The target is the biotin carboxyl carrier protein of acetyl-CoA carboxylase from Rhizobium, and the binder is a 92-residue minibinder.

Target sequence: MTADIGQVAGAAVEVNEKAGMVTAPVFGVLHASPAPGDPPFVAVGDDVIEGQTLFIIEAMKVFNKIAAPHAGKITRLTDVNGSEVEVGDMLAEIA

Starting binder sequence: SEEFEEEVREFILFAMMFQVAAEKAYVKKGPEGFTEEEVKDILEELYDNYKEIEELLKIVEDEVLRKQLEKLLEEYGQFIEVWEEILSEIMQ

The two are predicted to dock like this:
Amino acid sequence: MTADIGQVAGAAVEVNEKAGMVTAPVFGVLHASPAPGDPPFVAVGDDVIEGQTLFIIEAMKVFNKIAAPHAGKITRLTDVNGSEVEVGDMLAEIA
Amino acid sequence: SEEFEEEVREFILFAMMFQVAAEKAYVKKGPEGFTEEEVKDILEELYDNYKEIEELLKIVEDEVLRKQLEKLLEEYGQFIEVWEEILSEIMQ
Repeated sequence: MTADIGQVAGAAVEVNEKAGMVTAPVFGVLHASPAPGDPPFVAVGDDVIEGQTLFIIEAMKVFNKIAAPHAGKITRLTDVNGSEVEVGDMLAEIA
Repeated sequence: SEEFEEEVREFILFAMMFQVAAEKAYVKKGPEGFTEEEVKDILEELYDNYKEIEELLKIVEDEVLRKQLEKLLEEYGQFIEVWEEILSEIMQ
């Protein structure tokens, strides 16, 4: 049941899974919440499952879901929302 | 037109955000944390959005938008199956 819920959105590039770091795979505008003022998709301390969407990056008018590469707990989270990120910028750490 | 294309992009984002919200709720509450009414409400929105994607695919000409809509339609179909299974288990 839960394995199907975490289907990976189509990020075009692979994320860096080493050391539990999730980095931006593309340049674009980072969406960390559904709308300005809304709670973010995830917060520090949240447990996540593999494939769970953490962010959406808007690049070249295309939306890319950025998913957790493995299950774990969010130990660190970027506070950039609605602003541009560059390839390799740290978005989250999952322990 | 540019206005129409922006409206389509806004809808795509909205539909994706709904999926993510339902995903987050499921992870937080677990499979037994939903009432029948809550699951039916989620499915109703998923069905509505699925129909809208199908209708947009009949009229959107921009290839980038079409590819996004096609991918979203496929993801929505799979997502709907998961929630239908959840509902089926509640109703047993």

Binder helix 1 lies across a largely hydrophobic site that includes target P34, F41, I56 and F63, while helix 3 meets the target around K61 to K65. All structures and binding effects described here are computed, not measured. Each candidate is built on and compared with the baseline, the best design so far.

## Candidate 1: M17F

Grafting M17F onto the starting design improves its predicted grip on the target. In helix 1, methionine touches target H31, P34, F41 and I56; phenylalanine keeps all but H31, and binder R9 gains contact with target F63. A rigid ring probably fills this hydrophobic patch better. M17F enters the baseline.

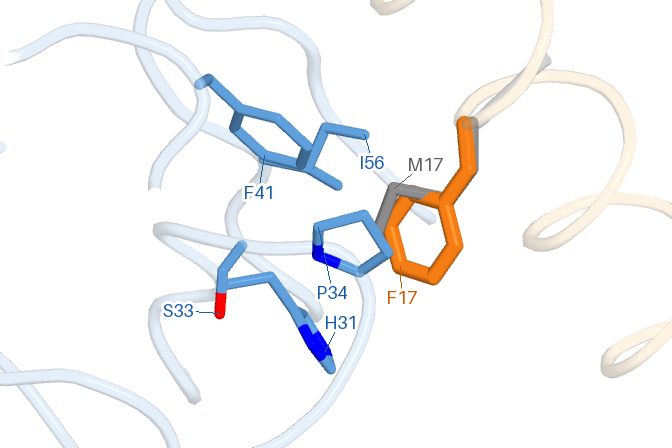
M17F beside target H31, P34, F41 and I56, with the old side chain gray, the new one orange and target residues blue. These views use one predicted model apiece and draw its polar contacts as dashes; the description keeps to bonds found in a majority of the models.

## Candidate 2: Q68D

The net result of Q68D is far poorer predicted binding. Glutamine, in helix 3, hydrogen-bonds to the backbone of target K61 and F63 and rests against V62. The variant cannot be placed reliably, perhaps because aspartate is shorter and cannot donate hydrogen bonds.

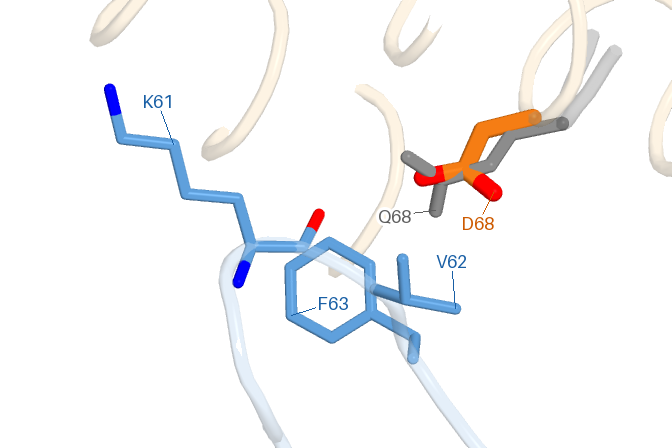
Q68D with target K61, V62 and F63.

## Candidate 3: E23N

E23N can be regarded as a large downgrade in predicted binding. The helix 1 glutamate lies against target Q52 and hydrogen-bonds to both backbone and side chain of T53. Asparagine gives no dependable model of the complex, plausibly through lost reach or charge.

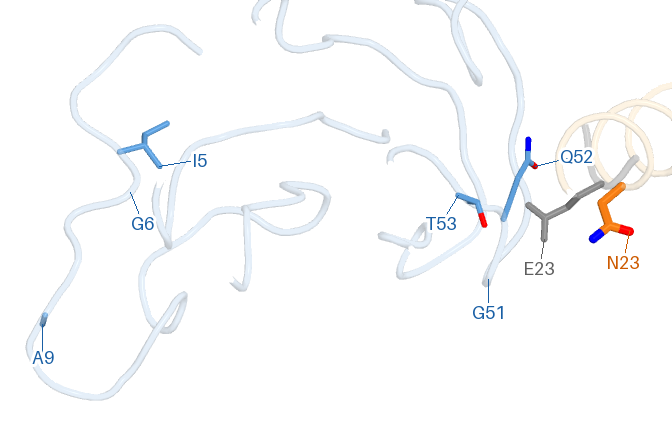
E23N near target Q52 and T53.

## Candidate 4: I12V/E23Q/K71R

Adding I12V/E23Q/K71R greatly loosens the modelled grip. In the baseline, binder I12 touches target F63, E23 bonds to T53, and K71 in helix 3 has no stable partner. No reliable complex emerges. Removing the carboxylate at 23 is a possible cause, but the substitutions are not separated here.

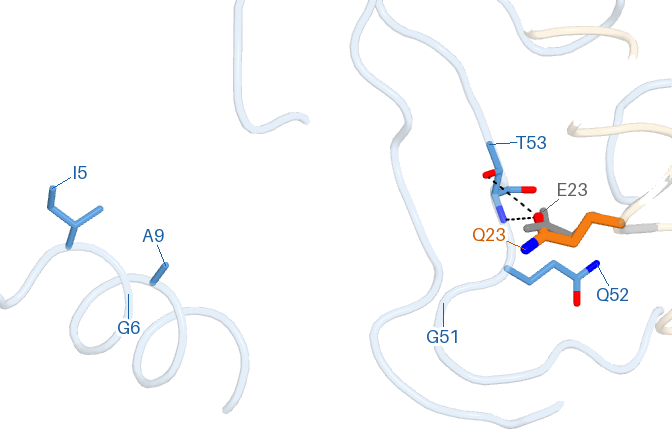
E23Q near target Q52 and T53.

## Candidate 5: I12K/Y26F/F79L

For I12K/Y26F/F79L, the prediction is much poorer binding. Binder I12 meets target F63, while Y26 (helix 1) and F79 (helix 3) both touch target I5. The variant's placement is uncertain. A charge against F63 could be costly, as could altering both partners of I5, so no single substitution can be blamed.

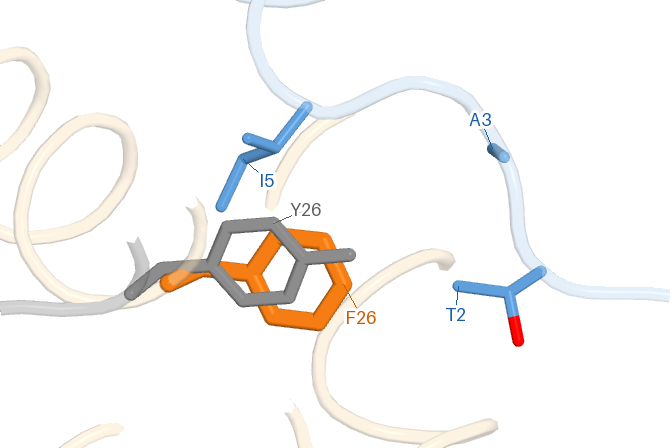
Y26F, laid onto the earlier design's pose, with target T2, A3 and I5.

## Candidate 6: E23D

E23D amounts to a severe downgrade in computed binding. Aspartate preserves the charge but is one methylene shorter, and again no trustworthy complex results. Together with E23N, this suggests that bonding to target T53 requires glutamate's length.

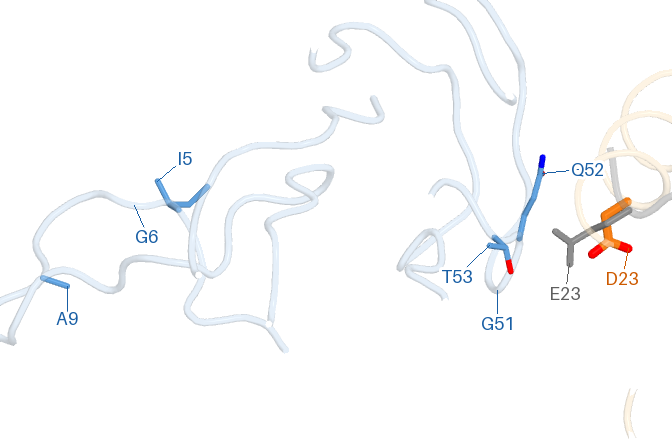
E23D near target Q52 and T53.

## Candidate 7: Q68R

Introducing Q68R sharply weakens the predicted grip. Arginine touches target F63 but forfeits the backbone hydrogen bonds and the V62 contact. New salt bridges, from binder E5 to target K61 and binder R9 to target E58, do not compensate. Since both charged replacements fare badly, a neutral amide of glutamine's length seems to suit this backbone.

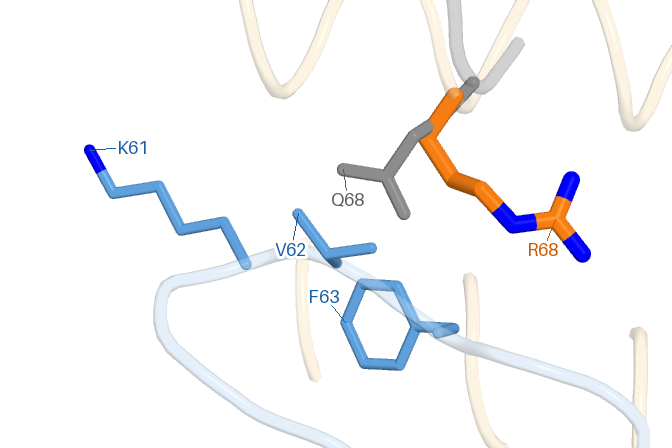
Q68R with target K61, V62 and F63.

## Candidate 8: I12V

On balance, I12V leaves predicted binding about the same, and the baseline stands. The smaller hydrophobic side chain in helix 1 still reaches target F63. The loss in candidate 4 therefore probably stems from E23Q, K71R or the combination.

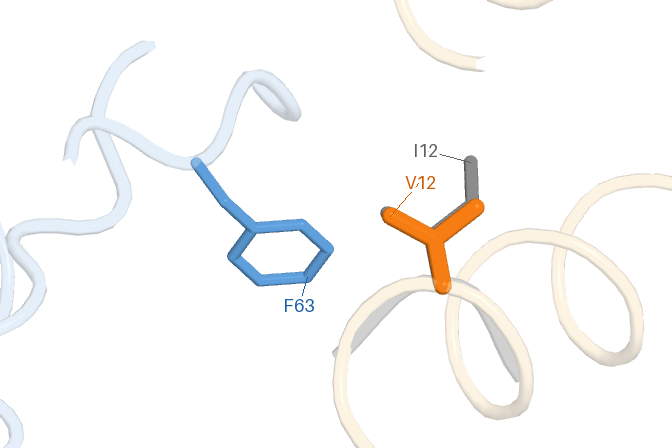
I12V with target F63.

## Candidate 9: Y26L

Y26L is best read as neutral for predicted binding, and is not retained. Tyrosine touches target I5, whereas leucine finds no lasting partner, so this contact appears dispensable.

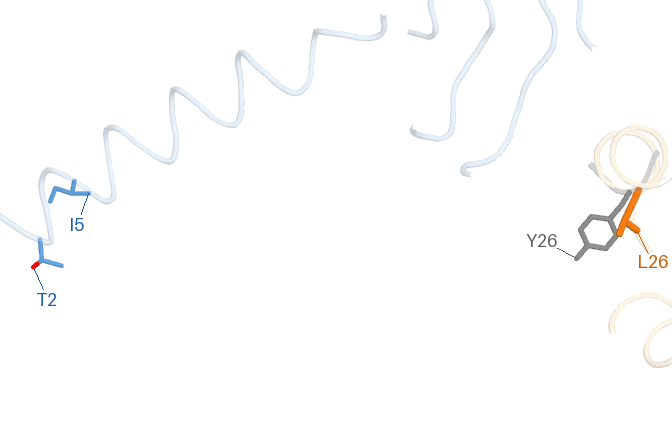
Y26L with target T2 and I5.

## Candidate 10: K24P

Placing K24P in the baseline greatly loosens its computed grip. Lysine hydrogen-bonds to the backbone of target P40 and lies against F41; proline does neither. The binder shifts, losing the bonds from its E23 to target T53 and the contact of its V27 with target I49. Proline probably also distorts helix 1.

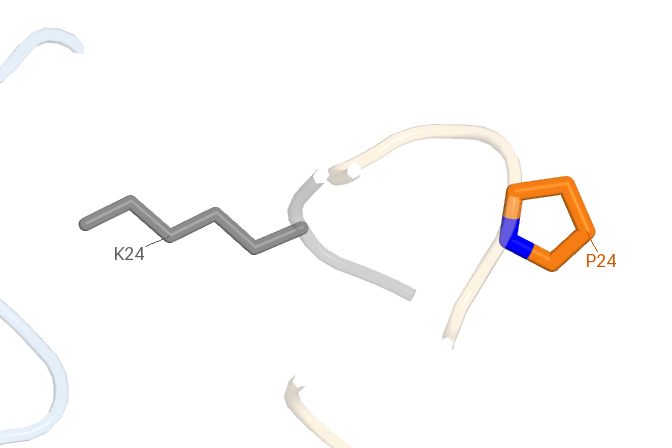
K24P, with the old binder laid onto the new pose and no target residue close enough to draw.

## Candidate 11: Q19V

The outcome for Q19V is poorer predicted binding. Glutamine, in helix 1, hydrogen-bonds to target K65, which valine only grazes. A new bond from binder Y26 to the backbone of target A3 does not offset the change. A short, branched, nonpolar residue may suit neither the nearby lysine nor the helix.

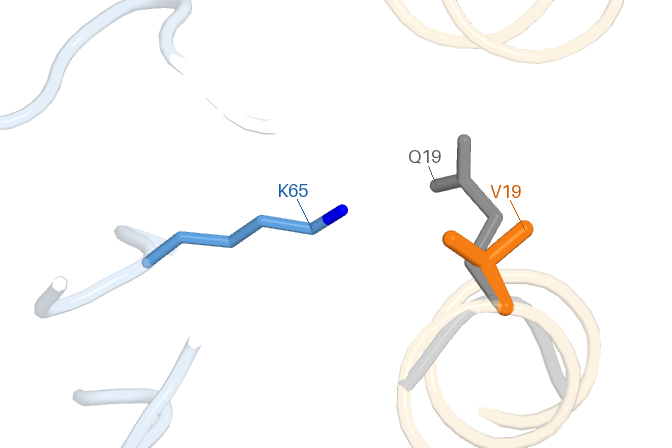
Q19V with target K65.

## Candidate 12: A21M

A21M counts as an upgrade in predicted binding. Alanine makes no consistent target contact, but methionine extends from helix 1 to target P34 and F41, presumably burying more of the patch that binder F17 occupies. A21M joins the baseline.

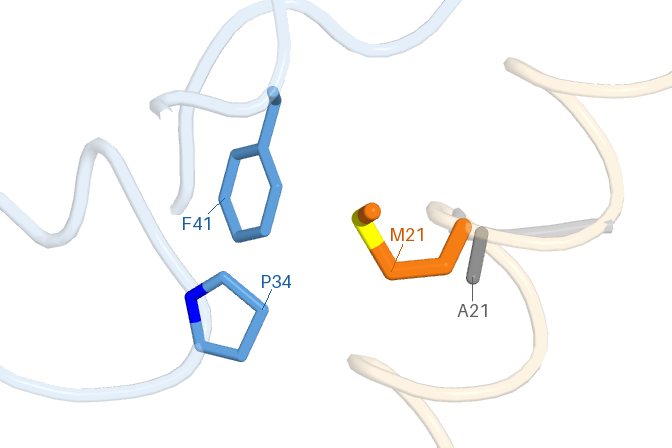
A21M with target P34 and F41.

## Candidate 13: R9K

Grafting R9K onto the baseline leaves its predicted grip essentially unchanged. Arginine, in helix 1, touches target F63 and the like-charged K61; lysine keeps only F63. Binder E5 gains a salt bridge to target K61, while binder Q68 loses its bond to that residue's backbone. These and other shifts may cancel, and R9 stays.

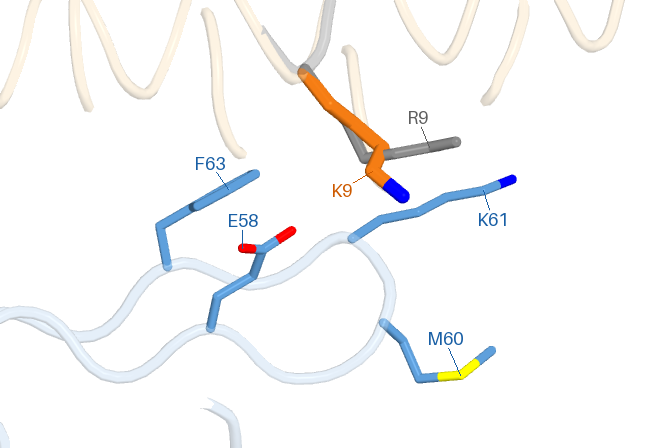
R9K, with the old binder laid onto the new pose, near target E58, K61 and F63.

## Candidate 14: V20A/K24R/E61K

The net result of V20A/K24R/E61K is improved predicted binding. Alanine keeps valine's contacts with target F41 and T53, and arginine keeps lysine's with P40 and F41. Binder position 61, in a loop, has no stable target contact before or after.

Elsewhere, binder M21 reaches target P39 and binder K28 forms a salt bridge with target D46, suggesting that helix 1 seats slightly differently. Binder Q19 loses its bond to target K65, so that bond alone may not explain candidate 11. All three substitutions are carried forward, although none can be credited individually.

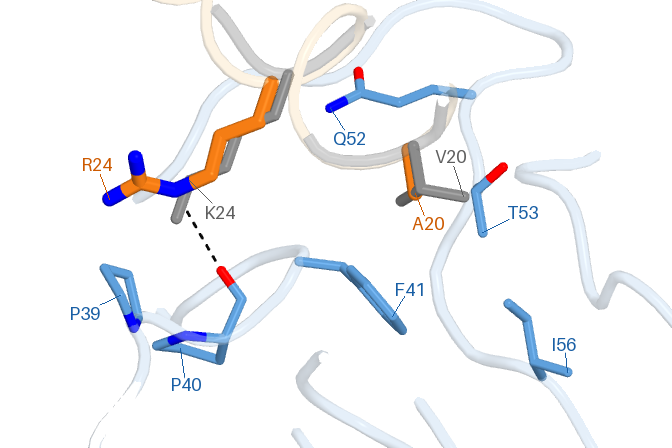
K24R and V20A with target P40, F41 and T53.

## Candidate 15: F17L

F17L represents a large downgrade in predicted binding. In this baseline phenylalanine touches target H31, P34, F41 and I56. Leucine loses H31, and the contacts of binder M21 with target P39 and binder K28 with target D46 also disappear. H31 alone is an incomplete explanation, since candidate 1 improves without it. Leucine may lack the reach of methionine and the broad face of phenylalanine.

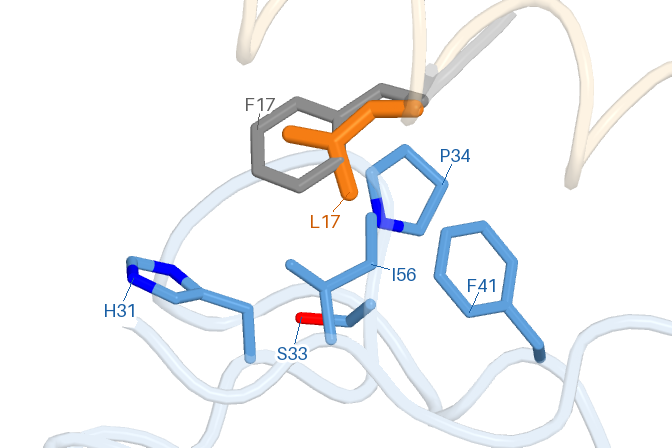
F17L with target H31, P34, F41 and I56.

## Candidate 16: V27N

Adding V27N markedly loosens the modelled grip. Valine, in helix 1, contacts target I49 and Q52, but asparagine retains only Q52. Binder M21 also loses target P39, and binder E23 loses Q52. A polar amide is probably a poor partner for the hydrophobic I49.

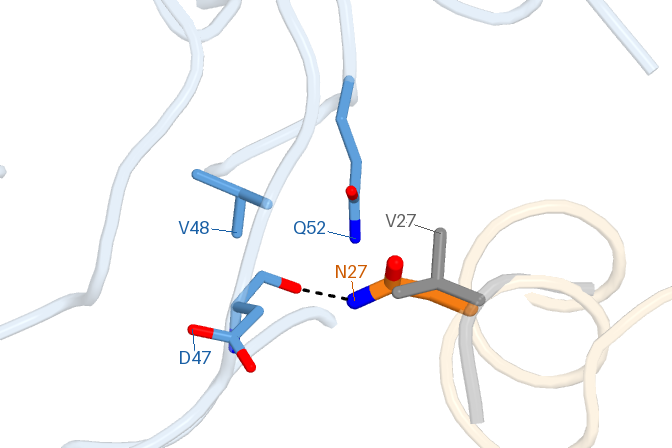
V27N near target D47, V48 and Q52.

## The final design

The best design is candidate 14, which carries M17F/V20A/A21M/K24R/E61K. Its modelled interface is confident, and it is predicted to bind far better than the starting design.

Final binder sequence: SEEFEEEVREFILFAMFFQAMAERAYVKKGPEGFTEEEVKDILEELYDNYKEIEELLKIVKDEVLRKQLEKLLEEYGQFIEVWEEILSEIMQ

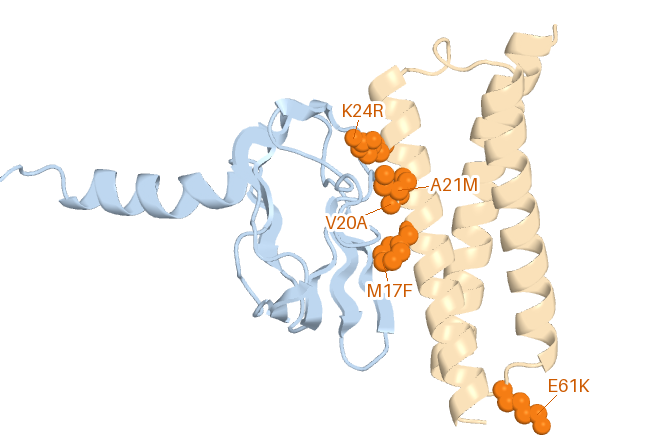
The final complex, with the target pale blue, the binder pale orange and side chains that differ from the start as orange spheres.

The predictions favor broad hydrophobic coverage of target P34, F41 and I56, with phenylalanine at binder position 17 and methionine at 21. They also favor valine at 27 against target I49, and accept isoleucine or valine at 12 against F63. Polar anchoring appears to depend on reach: glutamate at 23 for target T53, glutamine at 68 for the F63 backbone, and lysine or arginine at 24 for the P40 backbone. Binder K28 and E75 add salt bridges to target D46 and K65, although neither is varied.

Binder positions 9 and 26 tolerate the single substitutions tried. The predictions argue against shortening E23, placing aspartate or arginine at 68, and introducing proline at 24, leucine at 17, valine at 19 or asparagine at 27.